The binder, a nanobody, covered a mostly helical surface of a bacterial DUF86 domain-containing protein, where nonpolar and charged side chains lay beside a loop. All structures and binding effects came from computer models, and none was measured.

Target sequence: MKKREYADYIQDILDAIDSIENFVKDVSLDNFKEDRKTHFAVIRAFEIIGEAANNAYNGLKDKYPQIPWRQMVTMRNKIIHEYFGVDLESVWNTIEQDLPELKSHMLKLKAELTAEEQ

Starting binder: QVQLVESGGGLVQAGGSLRLSCAASGFTSFPYELAWYRQAPGKEREWVAAIETLISDIKYADSVKGRFTISRDNAKNTVYLQMNSLKPEDTAVYYCYVEADGEYWGQGTQVTVSA

Structure prediction before any mutation:
Amino acid sequence: MKKREYADYIQDILDAIDSIENFVKDVSLDNFKEDRKTHFAVIRAFEIIGEAANNAYNGLKDKYPQIPWRQMVTMRNKIIHEYFGVDLESVWNTIEQDLPELKSHMLKLKAELTAEEQ
Amino acid sequence: QVQLVESGGGLVQAGGSLRLSCAASGFTSFPYELAWYRQAPGKEREWVAAIETLISDIKYADSVKGRFTISRDNAKNTVYLQMNSLKPEDTAVYYCYVEADGEYWGQGTQVTVSA
Repeated sequence: MKKREYADYIQDILDAIDSIENFVKDVSLDNFKEDRKTHFAVIRAFEIIGEAANNAYNGLKDKYPQIPWRQMVTMRNKIIHEYFGVDLESVWNTIEQDLPELKSHMLKLKAELTAEEQ
Repeated sequence: QVQLVESGGGLVQAGGSLRLSCAASGFTSFPYELAWYRQAPGKEREWVAAIETLISDIKYADSVKGRFTISRDNAKNTVYLQMNSLKPEDTAVYYCYVEADGEYWGQGTQVTVSA
């Protein structure tokens, strides 16, 4: 059964988002720009999101077209390919402007996947 | 129902500025791309600027680079186009565009730049 595996991938995404939120809690953009350890942690969490989305994509994309599957996978490729060229303000804007809505979509999807198993 | 409503167009003299807004409502899907297009009389609709979501990748048509700035405010579900140093050739109907689970267009707002 593939549905339990998909729910695990969605949980991996949720856990990575929670980690990013914790890493930047009470952090300003200026402090974020100067904190290389936090950069690495945030970038790794985005890679986890993209990898989990890539593993879930083929099984879920047709039923859940409202989920930004392409962009989550593309985000990973941009980060991996352009690590030293990544604009930290763009990373920060993603955390502030996109992650809250992404988290809402992931929570809803996780709930639907769990309900269907029962 | 998804709606995109542009505002902020009008008549301005060359060298002036305008700020366009596009208010989005009714979305239940995550947007992939937010963009502005324009169409001058007798011409085909052309791309002006875009924001890709999730690690925002902002791009501009060569004709507007350095003069126009695209931005967004997710709290208001609004996309902006700040247009500076306007030229008569910028005269067009400007359309808001969103790609999500499909393609969505606004009805457009007129920008007229006089010499």

Numbering ran sequentially along each chain. Each candidate was made from, and compared with, the best design so far, called the parent.

## Candidate 1

S29D changed a CDR1 serine resting on target Gln66. L54I changed a CDR2 leucine that contacted target Pro68, Gln71, Met75 and Asp98. The sequence containing both was predicted to bind much more loosely. No reliable pose emerged, and neither change could be singled out.

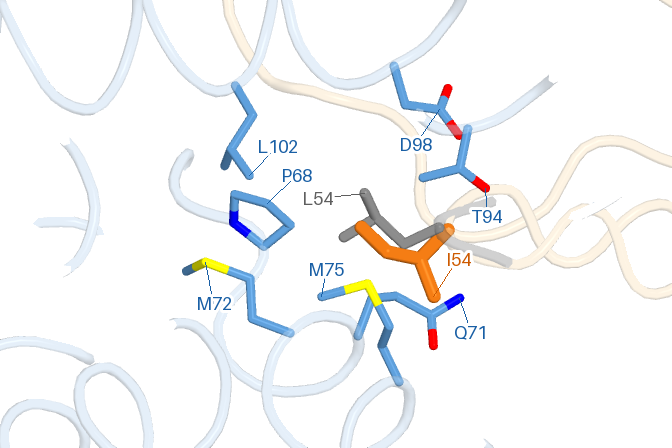
L54I overlaid on the parent's pose near target Pro68, Gln71 and Met75, with the old side chain gray, the new one orange and target residues blue. Each close-up shows one of several predicted models, with close polar atoms joined by dashes; only those that persist from model to model count as bonds in the text.

## Candidate 2

P31K replaced a CDR1 proline that only grazed target Glu101. Predicted affinity improved, and this became the parent. The lysine formed a salt bridge with Glu101, probably supplying a charge pairing that proline could not.

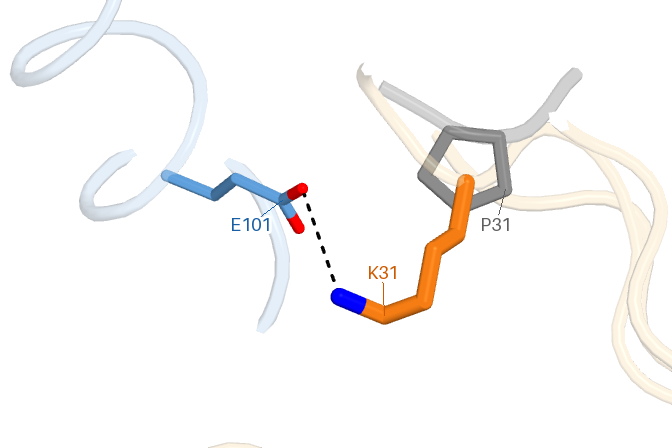
P31K beside target Glu101.

## Candidate 3

I55D replaced a CDR2 isoleucine lying against target Met75 and Lys78. With it in place, the binder fell far below the parent in predicted binding and had no dependable pose. A carboxylate likely suited this greasy contact poorly, despite the nearby lysine.

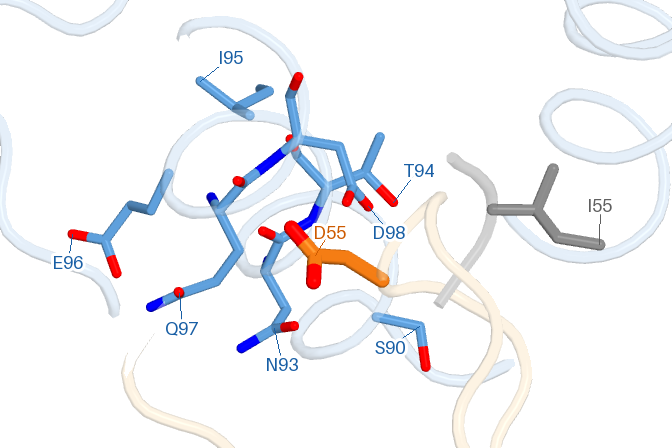
I55D overlaid on the parent's pose near target Ser90, Thr94 and Asp98.

## Candidate 4

F30V shrank a CDR1 residue that touched target Pro68, Glu101, Leu102 and His105 and shared a backbone hydrogen bond with Gln66. The predicted consequence for complex formation was a large loss. The placement became uncertain, perhaps because valine could not span the ring's patch.

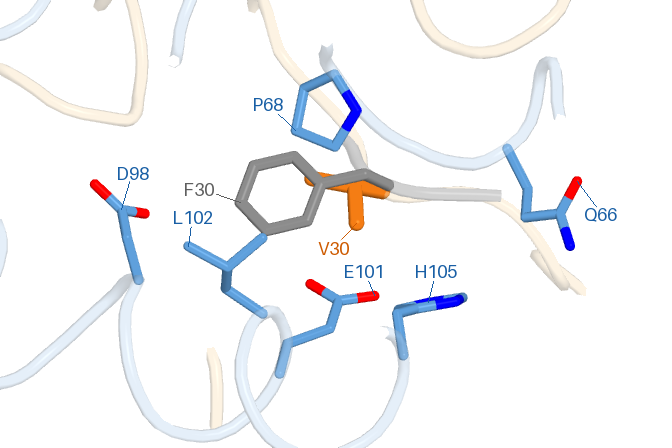
F30V among target Pro68, Glu101, Leu102 and His105.

## Candidate 5

S29T added a methyl group to the serine on target Gln66. This sequence was expected to bind far more loosely. Threonine kept the contact, but binder Phe30 lost its backbone hydrogen bond to Gln66. Branching near the main chain may have shifted the loop.

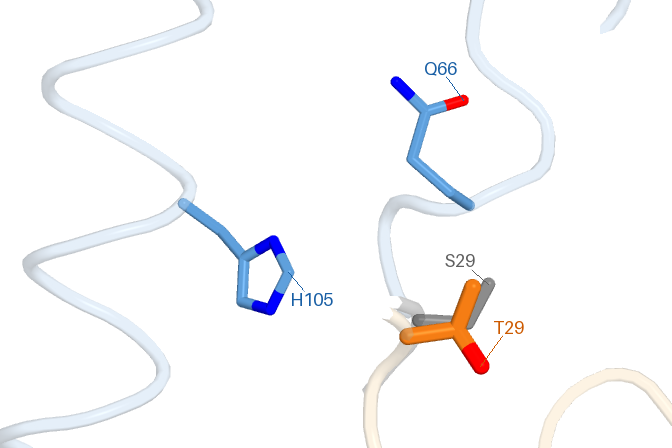
S29T near target Gln66 and His105.

## Candidate 6

Y32I replaced a CDR1 tyrosine on target Gln71, and T53W enlarged a CDR2 threonine that brushed target Asp98. Modelled affinity worsened sharply. No trustworthy pose remained to separate the missing tyrosine's effect from the added bulk.

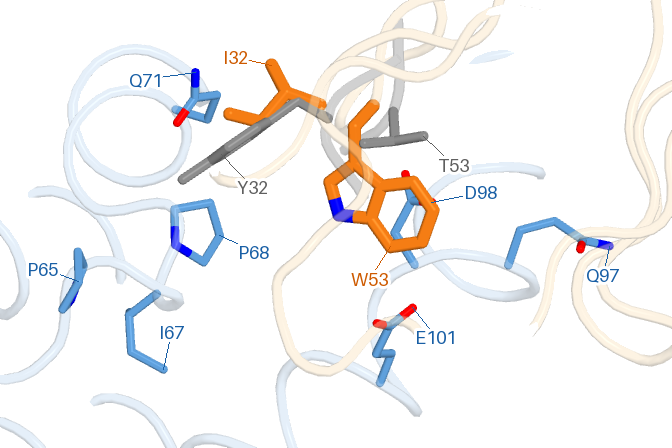
Y32I and T53W near target Pro68, Gln71 and Asp98.

## Candidate 7

K31V removed the lysine paired with target Glu101, while I55T replaced the isoleucine on target Met75 and Lys78. The binder was predicted to underperform the parent badly, with no settled pose. Both the lost charge and the reduced nonpolar surface could have contributed.

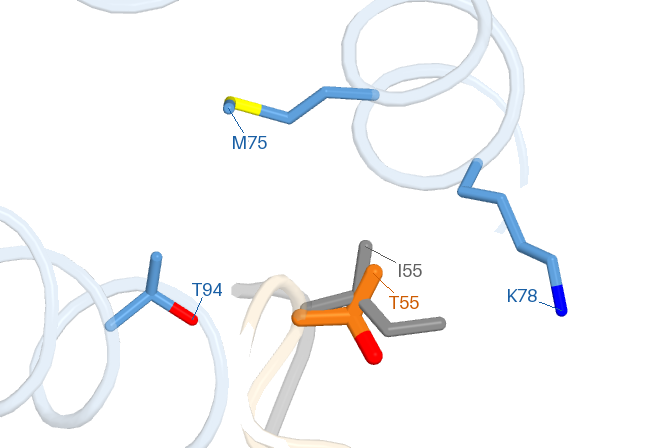
I55T overlaid on the parent's pose by target Met75, Lys78 and Thr94.

## Candidate 8

F30P replaced the phenylalanine whose backbone bonded to target Gln66. S56T changed a CDR2 serine hydrogen-bonded to target Ser90 and Thr94. Together they brought a large computed loss in binding and no credible pose. Proline lacks both an aromatic ring and a backbone NH, though the threonine may also have mattered.

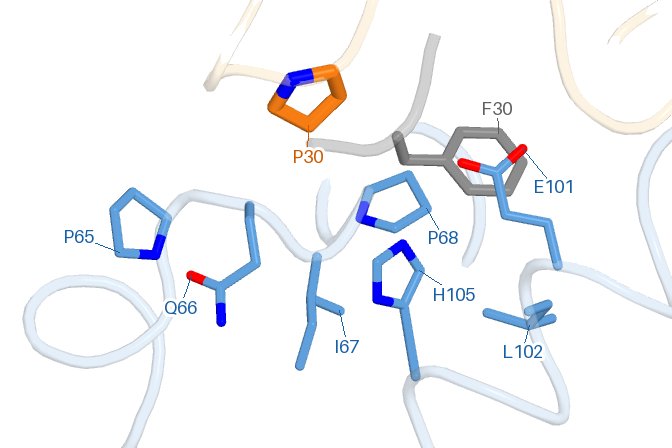
F30P near target Gln66, Pro68 and His105.

## Candidate 9

S29L enlarged the serine touching target Gln66. The sequence was predicted to bind more loosely. Leucine found no lasting contact, and the interface rearranged. The binder lost Phe30's backbone bond, Lys31's salt bridge and Tyr32's packing. Its Lys31 instead hydrogen-bonded to target Pro65 and Gln71, and its Asp57 paired with target Lys78. These new bonds apparently did not compensate.

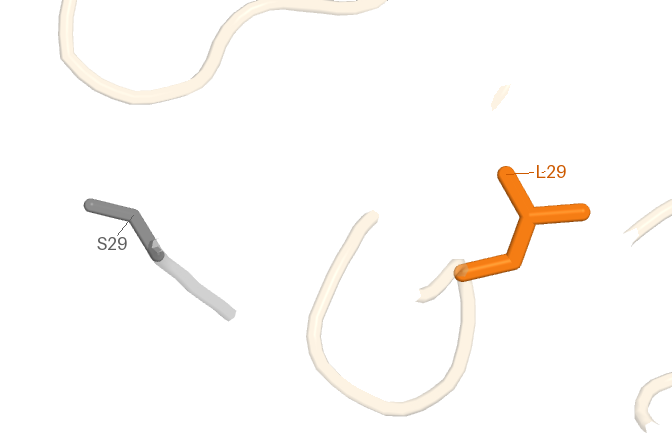
S29L, with the parent overlaid on the new pose and no target residue close enough to draw.

## Candidate 10

K31H replaced the lysine bridging to target Glu101. Predicted affinity dropped steeply, and the pose was unresolved. Histidine, shorter and mostly neutral, probably could not sustain the salt bridge.

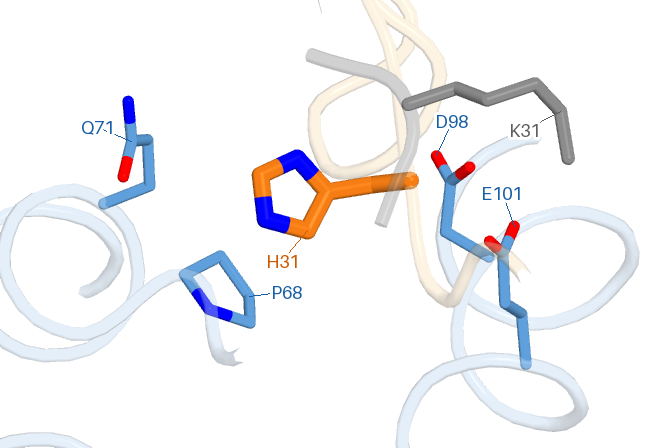
K31H overlaid on the parent's pose near target Asp98 and Glu101.

## Candidate 11

L54F replaced the leucine that touched target Pro68, Gln71 and Met75 and made backbone hydrogen bonds to Thr94 and Asp98. The binder underperformed the parent in the prediction. The ring reached target Met72 and Leu102, and binder Ile55 gained target Ile79. However, position 54 lost Pro68 and the Thr94 bond, and binder Phe30 left target His105. The extra bulk seemed to disturb the fit.

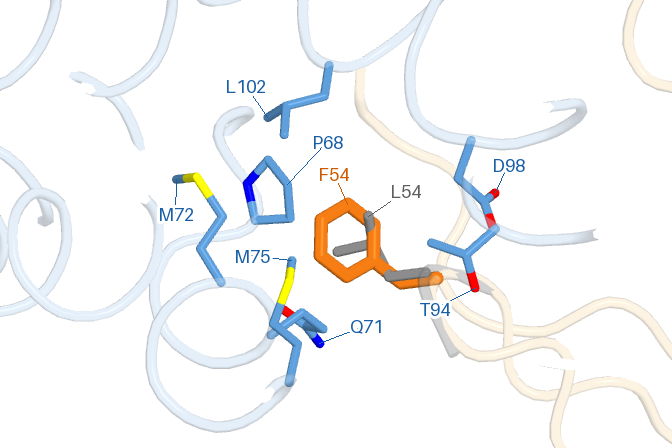
L54F among target Gln71, Met72, Met75 and Leu102.

## Candidate 12

L54Q made the residue on target Pro68, Gln71 and Met75 polar, while I55L reshaped its neighbor on target Met75 and Lys78. The expected effect on complex formation was a heavy loss, with no convincing pose. Burying an amide may have been costly, but neither change was tested alone.

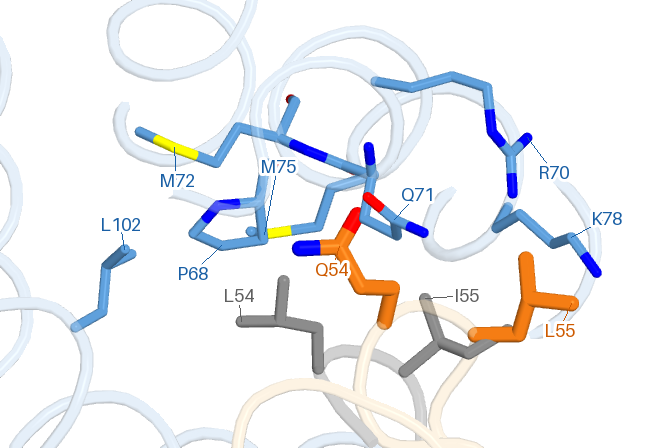
L54Q and I55L overlaid on the parent's pose near target Gln71, Met75 and Lys78.

## Candidate 13

L54H replaced the same leucine on target Pro68, Gln71 and Met75. This sequence was predicted to bind much more loosely and could not be placed reliably. Taken with the earlier changes here, that suggested a site needing both leucine's shape and its nonpolar character.

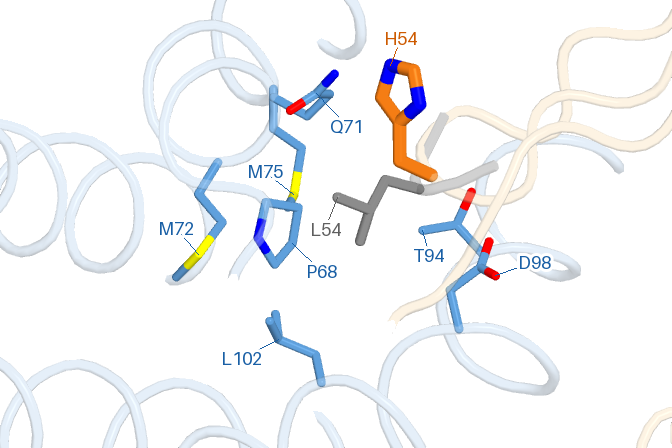
L54H overlaid on the parent's pose near target Pro68, Met72 and Met75.

## Candidate 14

Y32K replaced the tyrosine on target Gln71, and I55L replaced the isoleucine on target Met75 and Lys78. Computed affinity improved, and both were carried forward. Binder Lys32 lay against target Pro68 and Gln71. Binder Leu55 touched target Lys78 and Ile79, with backbone hydrogen bonds to Ser90 and Thr94. Both loops may have seated better, though the credit could not be divided.

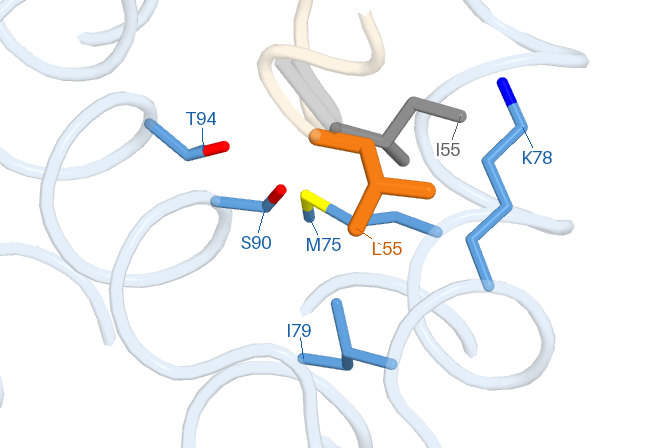
I55L among target Lys78, Ile79, Ser90 and Thr94.

## Candidate 15

S56G stripped the side chain from a serine that now made a backbone hydrogen bond to target Thr94. The binder was predicted to outperform the parent and replaced it. Glycine only skimmed target Lys78 and Ser90, so its contacts did not explain the gain. Added backbone freedom may have helped.

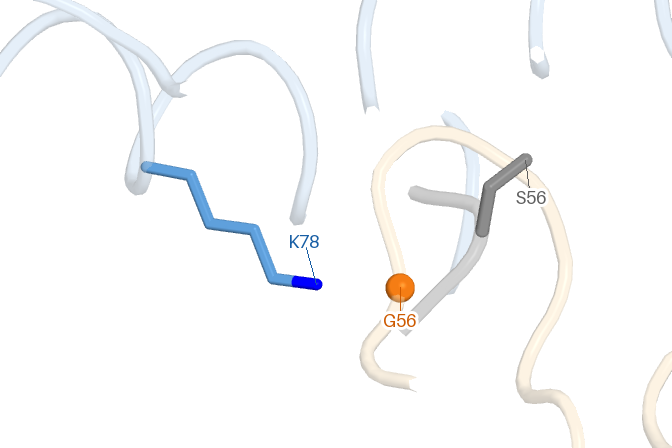
S56G near target Lys78, with the parent overlaid on the new pose.

## Candidate 16

S29G trimmed the serine on target Gln66, and F30R replaced the ring on target Pro68, Asp98, Glu101, Leu102 and His105. The modelled consequence was a large loss of binding, without a clear pose. Arginine may have been a poor substitute despite the nearby acids, although glycine could also have loosened the loop.

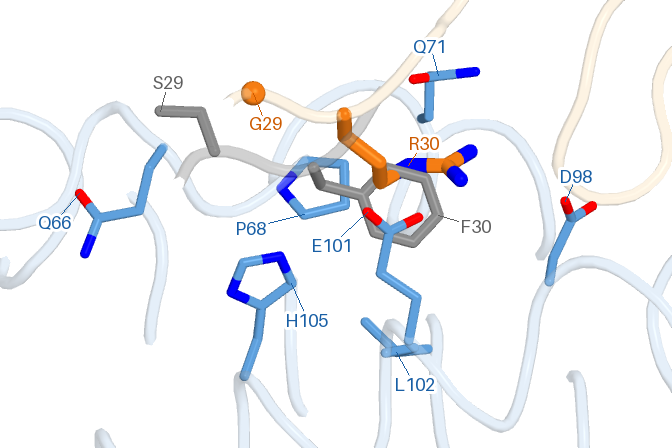
S29G and F30R near target Gln66, Pro68, Glu101 and His105.

## Candidate 17

T53Y enlarged a threonine now resting on target Asp98. The sequence was expected to bind more loosely. Tyrosine kept that contact, and binder Leu54 gained target Met72, so the contacts left the decline unexplained.

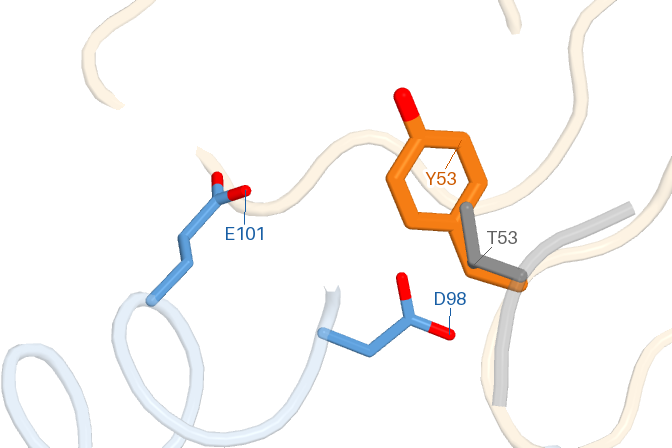
T53Y beside target Asp98 and Glu101.

## Candidate 18

S29A removed the hydroxyl from the serine on target Gln66. E99K reversed the charge of a CDR3 residue with no persistent target contact. Predicted affinity improved, and this became the parent. Alanine stayed on Gln66, binder Lys99 remained unengaged, and binder Phe30 lost a backbone hydrogen bond to target His105. The contacts did not account for the gain, and either change could have caused it.

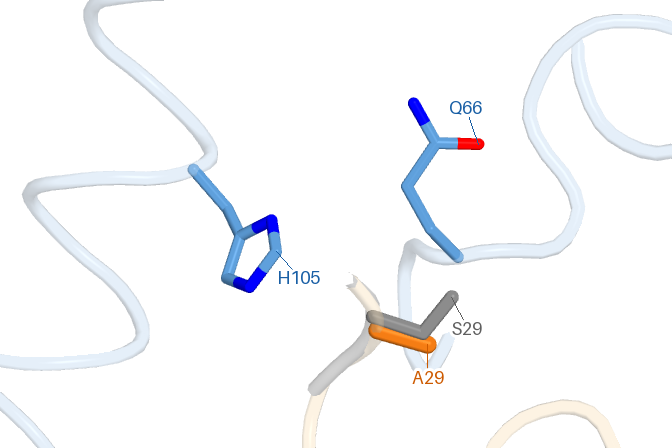
S29A near target Gln66 and His105.

## Candidate 19

F30N replaced the ring on target Pro68, Asp98, Glu101, Leu102 and His105. The binder trailed the parent by a wide predicted margin. Asparagine kept most contacts and hydrogen-bonded to Glu101 and His105, but left Asp98. Binder Gly56 also lost a backbone bond to target Ser90, present in this parent. Polar bonds apparently could not replace a broad aromatic surface.

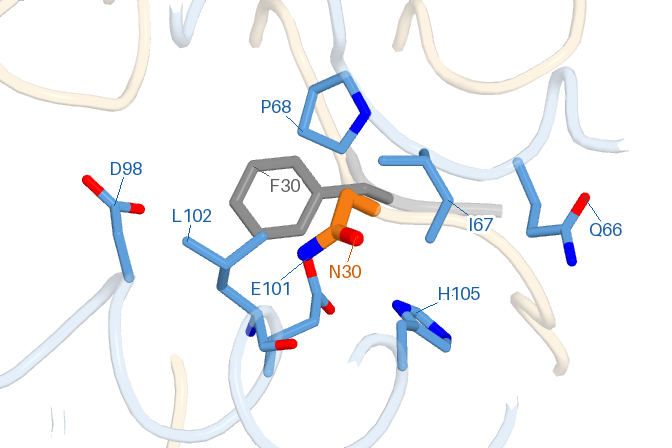
F30N among target Pro68, Glu101, Leu102 and His105.

## What the predictions favored

The best design was candidate 18, carrying S29A, P31K, Y32K, I55L, S56G and E99K. It was predicted to bind far better than the start, with a confidently modelled interface.

Final binder: QVQLVESGGGLVQAGGSLRLSCAASGFTAFKKELAWYRQAPGKEREWVAAIETLLGDIKYADSVKGRFTISRDNAKNTVYLQMNSLKPEDTAVYYCYVKADGEYWGQGTQVTVSA

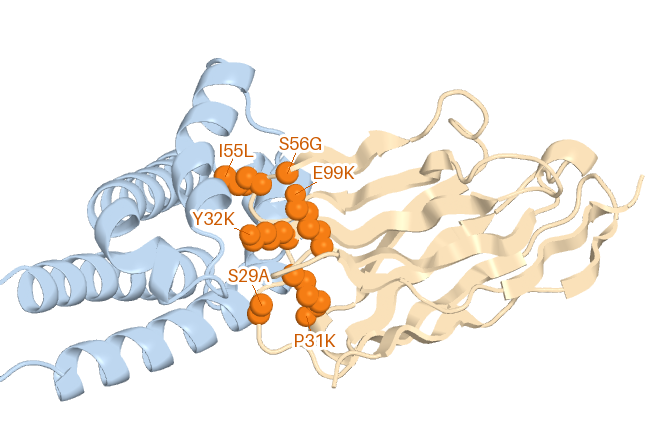
The final complex, with the target pale blue, the binder pale orange and side chains differing from the start as orange spheres.

CDR1 and CDR2 carried most of the interface, supported by framework Arg72 paired with target Asp98 and framework Asn74 bonded to target Gln97.

In CDR1, the predictions favored a small residue at 29, phenylalanine at 30 over target Pro68, Leu102 and His105, and lysine at 31 facing target Glu101. Lysine at 32 fitted against target Gln71, though it arrived with another change.

In CDR2, they favored threonine at 53, leucine at 54 against target Pro68 and Met75, and glycine at 56. Position 55 suited an aliphatic side chain, with the final leucine contacting target Phe46, Met75, Ile79, Val91 and Thr94.

The predictions argued against replacing binder Phe30 or Leu54, losing the charge at 31, enlarging 29 or 53, putting a polar residue at 55, or disturbing the backbone bond to target Gln66.